# Substitutions in a nanobody directed at a Bacillales spore coat protein

The target was a spore coat protein from Bacillales, or possibly a single domain of it.

Target sequence: MMEPISTKELDYVTDSMSNEDLIIKQCAVLAASTQQNATHSLCMDIINVHNHHYNTLMQTLHQHVPMAPTQNYN

Starting nanobody (VHH) sequence: QVQLVESGGGVVQPGRSLRLSCAASGFISRILDMGWYRQAPGKQRELVARIASEGGGTNYADSVKGRFTISRDNSKNTMYLQMNSLKPEDTAVYYCAAMAIGLGGYAQDYWGQGTQVTVSS

Folding the sequences together gives this model.
């Protein structure tokens, strides 16, 4: 499923990664600051969803940006 | 798994200083946040200070502002709490905590064992 990535698509992917990372950071601050267990749990769930999205976007970059043959990401 | 080890606690007189350290080790992909919490006998655990790992700044409890300073050494995954002008009210067990992504690839909270700080005449 490897296709050439356009400059516009590359910008979109990297912008999307930045947005995911910002959400993760903001939720981490709230989770660390809250005294309410329900809010903390929700923040952790949100962090983990967006961490998954971030990693998926990163893998997309590695598969489509010109580079040496890739190794599995972990 | 992530492990946190506190050090630097002890018994000191009012007005003196202590520096707490917290070292994070284990399989750590990313640290999102680190902080110091304290719990005095009969009281709830409270946030003392927290520091974001990547540009998110710091927060302090009102009771320690101007006296305590949190800092991080990113190269060593180590956090510090400089505690100046200590008061008897600061007596508590101090816990290091981190929100980090470790083995398994998901974010979790990790806590240290705690270190006692006693401020007494």
């Amino acid at each position: 499923m490897m296709e050439p990535i356009s400059t516009k698509e590359l910008d979109y992917v990297t912008d999307s990664m930045s947005n995911e990372d910002l959400i993760i950071k903001q939720c981490a601050v709230l989770a660390a600051s809250t005294q309410q267990n329900a809010t903390h749990s929700l923040c952790m769930d949100i962090i983990n969803v967006h961490n998954h999205h971030y990693n998926t976007l990163m893998q997309t970059l590695h598969q489509h940006v010109p580079m040496a043959p890739t190794q599995n990401y972990n | 798994q992530v492990q946190l080890v506190e050090s630097g606690g002890g018994v000191v007189q009012p007005g003196r200083s202590l520096r707490l350290s917290c070292a994070a080790s284990g399989f750590i992909s990313r640290i999102l946040d680190m902080g110091w919490y304290r719990q005095a006998p009969g009281k709830q655990r409270e946030l003392v200070a927290r520091i974001a790992s990547e540009g998110g700044g710091t927060n302090y409890a009102d009771s320690v502002k101007g006296r305590f300073t949190i800092s991080r050494d990113n190269s060593k995954n180590t956090m510090y709490l400089q505690m100046n002008s200590l008061k008897p009210e600061d007596t508590a067990v101090y816990y290091c905590a981190a929100m980090a992504i470790g083995l398994g690839g998901y974010a979790q909270d990790y806590w240290g064992q705690g270190t006692q700080v006693t401020v007494s005449s």

The site was mostly helical, comprising target residues from Asp21 to Ser33 and from His40 to Asn51, with loop residues Thr34 and Gln35 between them. Both chains are numbered sequentially, without an antibody scheme. All structures, and every gain, loss or unchanged result described here, were computed rather than measured.

In the starting design, which was the first lead, binder Leu32, Asp33, Arg50 and Met99 covered a nonpolar patch formed by target Ile24, Ala28, Val29, Ala31, Ala32 and Met44. Binder Arg30 and Glu54 formed salt bridges with target Asp21 and Lys25, respectively. CDR3 hydrogen-bonded to target His40, Asn48 and Asn51, and framework Tyr37 to the backbone of target Ala32.

## Arg50→Glu

The Arg50→Glu mutant scored below the starting design. This CDR2 arginine had rested against target Val29, whereas the mutant could not be placed reliably on the target. A shorter, acidic side chain may suit that nonpolar surface poorly.

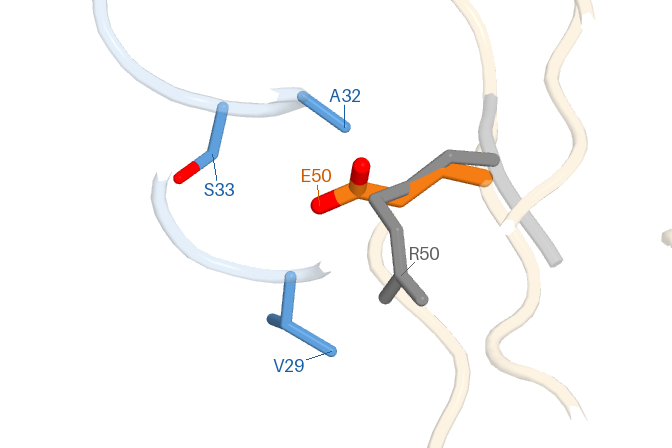
Arg50→Glu is shown with target Val29, Ala32 and Ser33, with the old side chain gray, the new one orange and target residues blue. Throughout, dashed lines are the polar contacts of just the one model drawn; only those that persist from model to model count as bonds in the text.

## Arg50→Lys/Tyr106→Met/Ala107→Val/Asp109→Glu

Predicted binding was weaker with Arg50→Lys/Tyr106→Met/Ala107→Val/Asp109→Glu. In the current lead, Arg50 met target Val29, Tyr106 grazed target Asn48, and the Ala107 backbone and Asp109 hydrogen-bonded to target Asn48 and His40, respectively. Although charges were conserved, no dependable binding mode emerged, and no single substitution could be blamed.

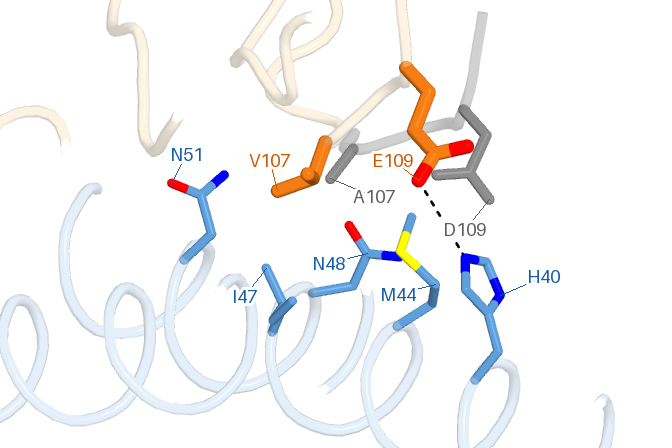
Ala107→Val and Asp109→Glu are shown with target His40, Met44, Ile47, Asn48 and Asn51.

## Arg30→Tyr

Arg30→Tyr, in CDR1, was predicted to be harmful. The arginine had paired with target Asp21 while lying near the like-charged Lys25. The mutant's placement was uncertain, but losing the salt bridge probably cost more than was gained by relieving the repulsion.

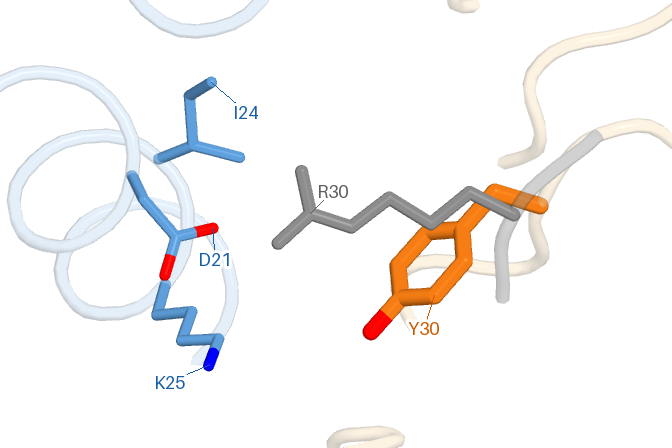
Arg30→Tyr is shown with target Asp21, Ile24 and Lys25.

## Arg50→Met/Met99→Trp/Gln108→Ile/Asp109→Gln

The combination Arg50→Met/Met99→Trp/Gln108→Ile/Asp109→Gln also scored below the current lead. Binder Met99 had nestled among target Ala28, Ala31, Ala32 and Met44, while Gln108 only brushed Met44. Tryptophan may have been too bulky there, but the binder's partners for target Val29 and His40 changed too, and the new contacts were unresolved.

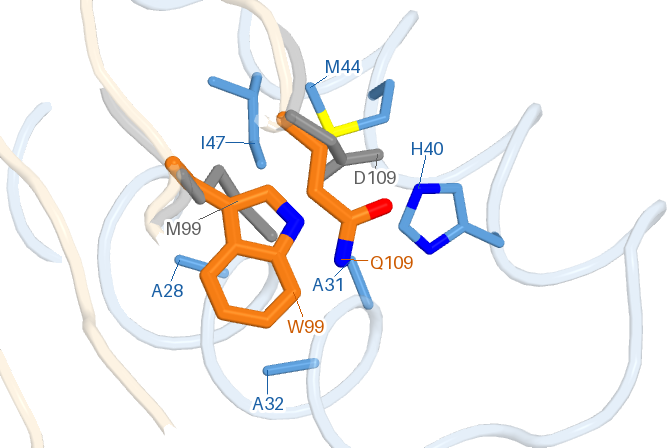
Met99→Trp and Asp109→Gln are laid onto the earlier design's pose, beside target Ala28, Ala31, Ala32, His40, Met44 and Ile47.

## Arg30→Ile/Asp33→Lys/Ala107→Tyr/Asp109→Asn

With Arg30→Ile/Asp33→Lys/Ala107→Tyr/Asp109→Asn, predicted binding was far weaker. The substitutions removed the charge paired with target Asp21, put lysine where Asp33 had met target Ala32, and altered the residues bonded to target Asn48 and His40. No trustworthy complex was obtained, and their effects could not be separated.

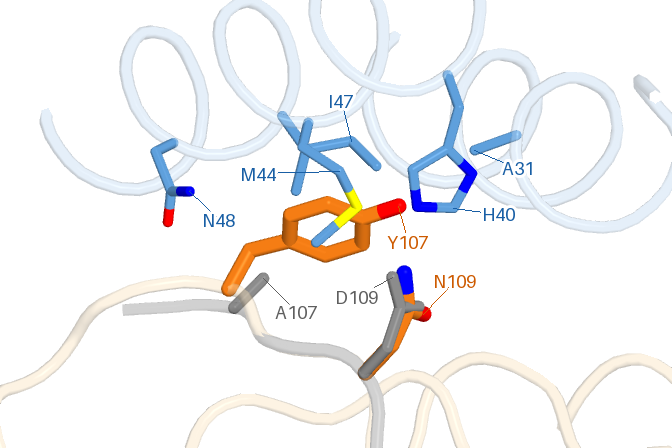
Ala107→Tyr and Asp109→Asn are overlaid on the earlier design's pose, beside target Ala31, His40, Met44, Ile47 and Asn48.

## Arg50→Trp/Glu54→Tyr/Met99→Val/Gly105→Lys

Together, Arg50→Trp/Glu54→Tyr/Met99→Val/Gly105→Lys were predicted to be harmful. The mutant had no well-defined position on the target. Possible causes included losing the salt bridge to target Lys25, poorer packing of binder positions 50 and 99 on the nonpolar patch, and stiffening of the backbone that had bonded to target Asn51.

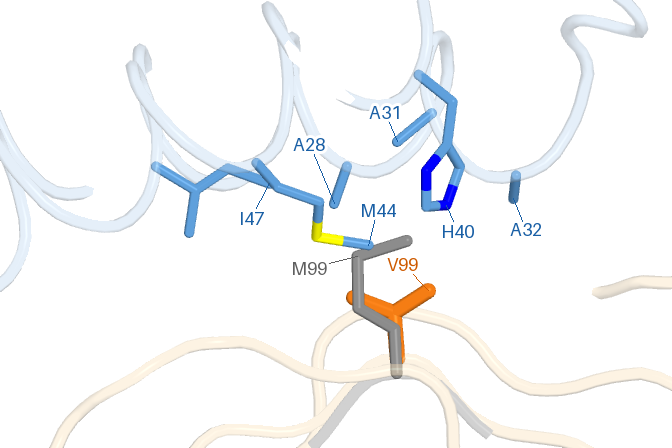
Met99→Val is shown with target Ala28, Ala31, Ala32, His40, Met44 and Ile47.

## Asp33→Val

Asp33→Val scored far above the starting design and became the current lead. The CDR1 aspartate had lain against target Ala32, whereas valine packed against both Ala28 and Ala32. A small hydrocarbon side chain probably suited these methyl groups better than a carboxylate, which is costly to remove from water.

Neighboring contacts also changed. Binder Arg50 left target Val29 and hydrogen-bonded to the backbone of target Ala31 and Thr34. Binder Leu32 exchanged target Ile24 for Ile47, and binder Tyr37 lost its bond to target Ala32.

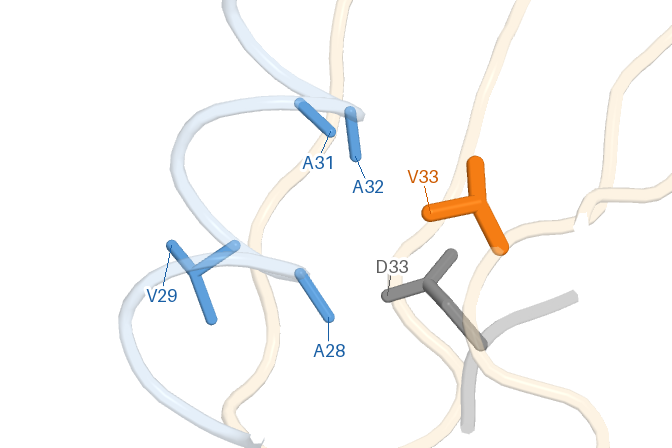
Asp33→Val is shown with target Ala28, Val29, Ala31 and Ala32.

## Ala107→Gln

Ala107→Gln weakened predicted binding relative to the new lead. This CDR3 position kept its backbone bond to target Asn48 and added packing against target Met44, while binder Asn59 traded a bond to target Ser33 for bonds to Thr34 and Gln35. However, binder Arg50 now lay against target His40 and gave up its bonds to Ala31 and Thr34, which may have outweighed the gains.

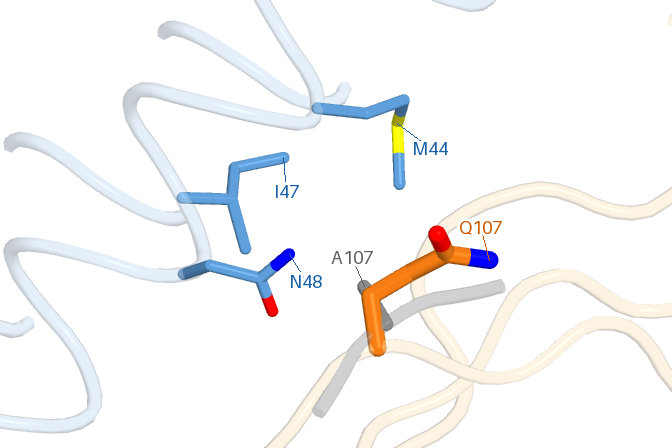
Ala107→Gln is shown with target Met44, Ile47 and Asn48.

## Ala107→Gly

The Ala107→Gly mutant scored far below the current lead. The backbone bond to target Asn48 persisted, and binder Leu32 and Ile101 gained contact with target Ile24 and Asn51, respectively, so the contacts did not explain the loss. Glycine may have made CDR3 too flexible.

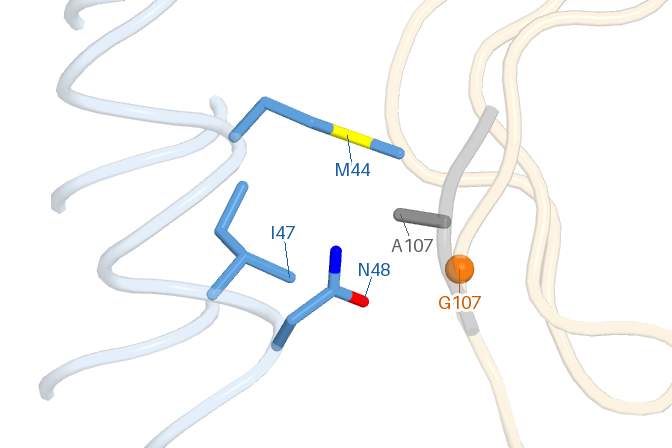
Ala107→Gly is shown with target Met44, Ile47 and Asn48.

## Gln108→Tyr

Gln108→Tyr was predicted to be harmful. Both side chains only skimmed target Met44, but the binder shifted. Its Arg50 lost the bond to target Ala31 and packing against Ala32, bonding to Ser33 instead, while its Leu32 and Tyr37 reverted to their starting contacts. The larger ring may thus have acted indirectly.

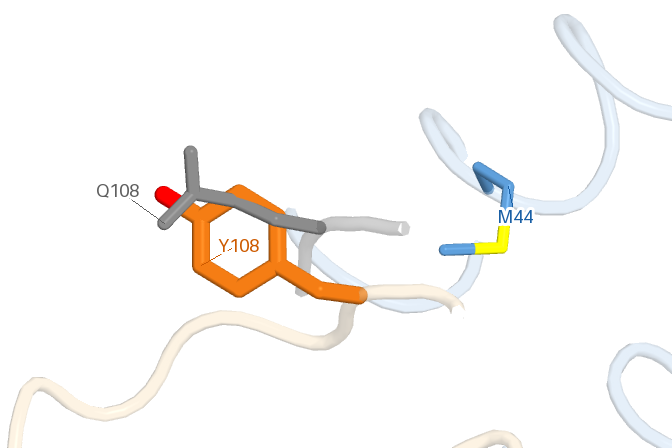
Gln108→Tyr is shown with target Met44.

## Glu54→Asp

Predicted binding was weaker after Glu54→Asp in CDR2. Aspartate still touched target Lys25 but formed no salt bridge, presumably because of its shorter reach. Binder Arg50 also lost its bond to target Thr34. New packing of binder Leu32 and Tyr106 against target Ile24 and Asn48, respectively, apparently did not compensate.

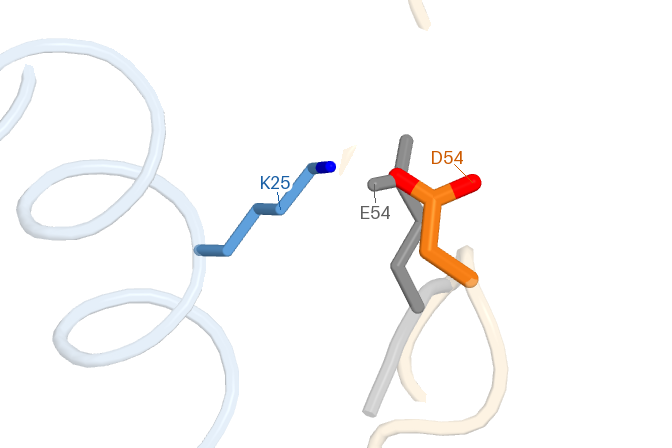
Glu54→Asp is shown with target Lys25.

## Ser29→Arg/Gly55→Ser/Gly57→Thr/Leu103→Ser

Ser29→Arg/Gly55→Ser/Gly57→Thr/Leu103→Ser strengthened predicted binding, and all four substitutions joined Val33 in the current lead. Threonine packed against target Val29, which Gly57 had only brushed, and binder Arg50 gained a bond to the backbone of target Ala32. Binder position 55 remained at the edge of target Val29, and positions 29 and 103 made no persistent contact before or after.

Threonine's added packing was a plausible contributor, although no mutant isolated it. Binder Glu54 lost its packing and salt bridge with target Lys25, suggesting that this pairing was dispensable here.

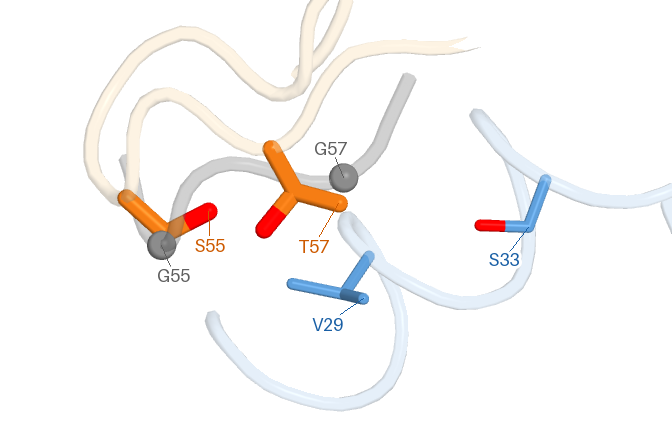
Gly57→Thr and Gly55→Ser are shown with target Val29 and Ser33.

## Gln108→Glu

Gln108→Glu was predicted to be harmless but offered no gain and was not retained. Like glutamine, the similarly sized glutamate made only marginal contact with target Met44, so its charge probably remained exposed to water.

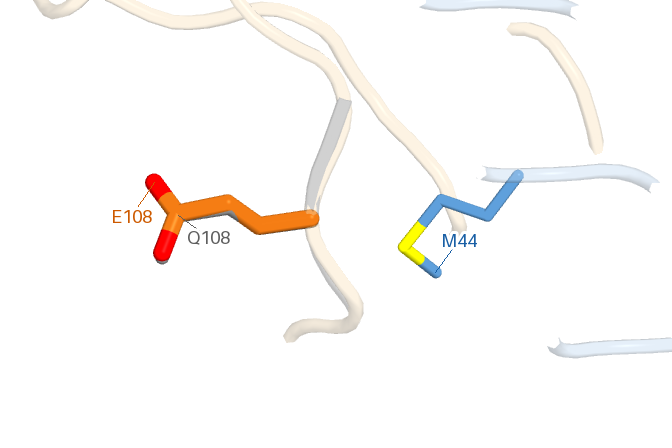
Gln108→Glu is shown with target Met44.

## Asn59→Leu

The Asn59→Leu mutant scored about level with the current lead, which was kept. Either CDR2 side chain rested against target Ser33, suggesting that this contact did not require a polar group.

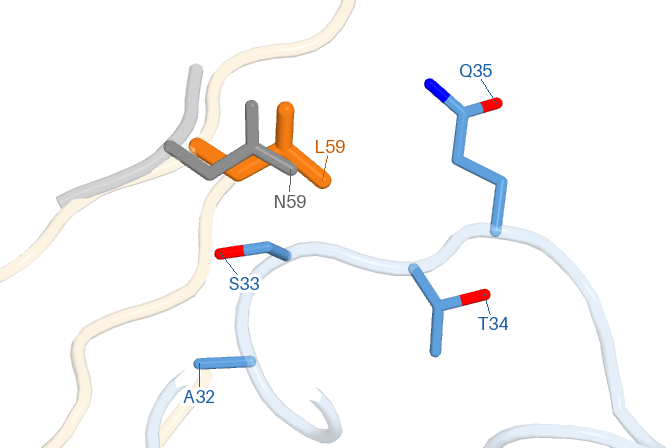
Asn59→Leu is shown with target Ala32, Ser33, Thr34 and Gln35.

## Ala52→Tyr

Ala52→Tyr scored below the current lead. Tyrosine maintained this CDR2 position's contact with target Val29, and binder Glu54 regained its salt bridge to target Lys25. However, binder Arg50 lost its bonds to target Ala31 and Thr34, and binder Leu32 moved from target Ile47 to Ile24. The ring may have crowded its neighbors out of position.

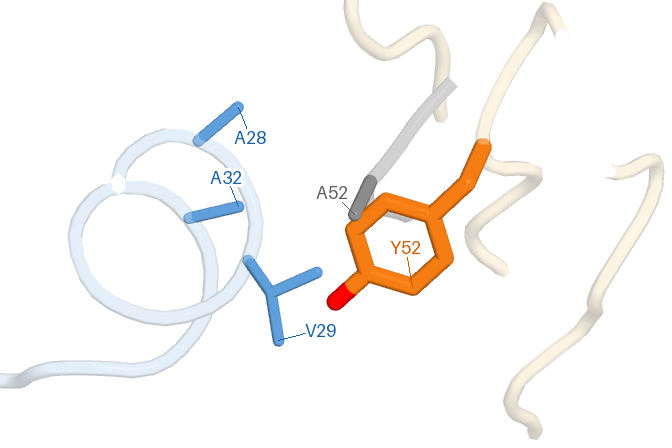
Ala52→Tyr is shown with target Ala28, Val29 and Ala32.

## Ile51→Phe/Thr57→Ile/Asn59→Tyr/Tyr106→Thr

Predicted binding was essentially unchanged by Ile51→Phe/Thr57→Ile/Asn59→Tyr/Tyr106→Thr, and the set was not adopted. Binder Ile57 covered target Val29 as threonine had, and Tyr59 reached target Ala32 as well as Ser33. Binder positions 51 and 106 still only grazed target Ala32 and Asn48, respectively. These positions appeared tolerant, although opposing effects could have cancelled.

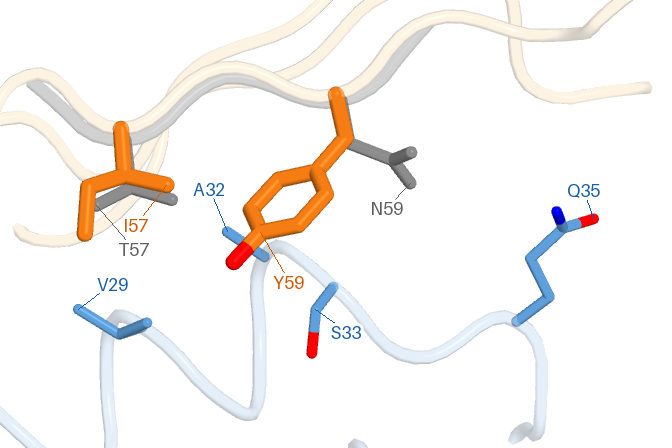
Asn59→Tyr and Thr57→Ile are shown with target Val29, Ala32, Ser33 and Gln35.

## Final design and target preferences

The best design carried Ser29→Arg/Asp33→Val/Gly55→Ser/Gly57→Thr/Leu103→Ser. It scored far above the start, and its interface was predicted with moderate confidence.

Final sequence: QVQLVESGGGVVQPGRSLRLSCAASGFIRRILVMGWYRQAPGKQRELVARIASESGTTNYADSVKGRFTISRDNSKNTMYLQMNSLKPEDTAVYYCAAMAIGSGGYAQDYWGQGTQVTVSS

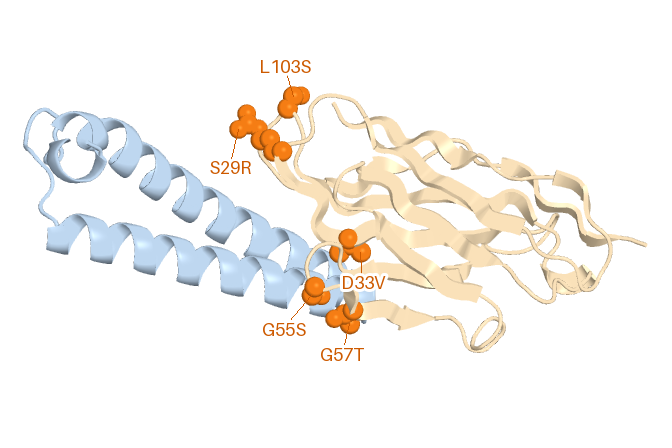
The final complex is shown with the target pale blue, the binder pale orange and side chains that differ from the start as orange spheres.

The predictions favored compact side chains over the target's nonpolar patch. The clearest case was valine at binder position 33, against target Ala28 and Ala32. At target Val29, they favored alanine at binder position 52 and accepted threonine or isoleucine at 57. Binder Leu32 and Met99 extended the hydrophobic contact to target Ile47 and Met44.

Around this core, the predictions favored binder Arg30 opposite target Asp21, and Arg50 bonded to the target backbone at Ala31, Ala32 and Thr34. In CDR3, the Gly105 and Ala107 backbones bonded to target Asn51 and Asn48, and Asp109 to target His40, although Gly105 and Asp109 were never changed alone. Binder position 59 tolerated leucine, and 108 tolerated glutamate.

The predictions disfavored aspartate at binder positions 33 and 54, glutamate at 50, tyrosine at 30, 52 or 108, and glycine or glutamine at 107. Mutants that broke the bonds from binder Arg50 to target Ala31 or Thr34 consistently scored lower, even when they gained contacts elsewhere.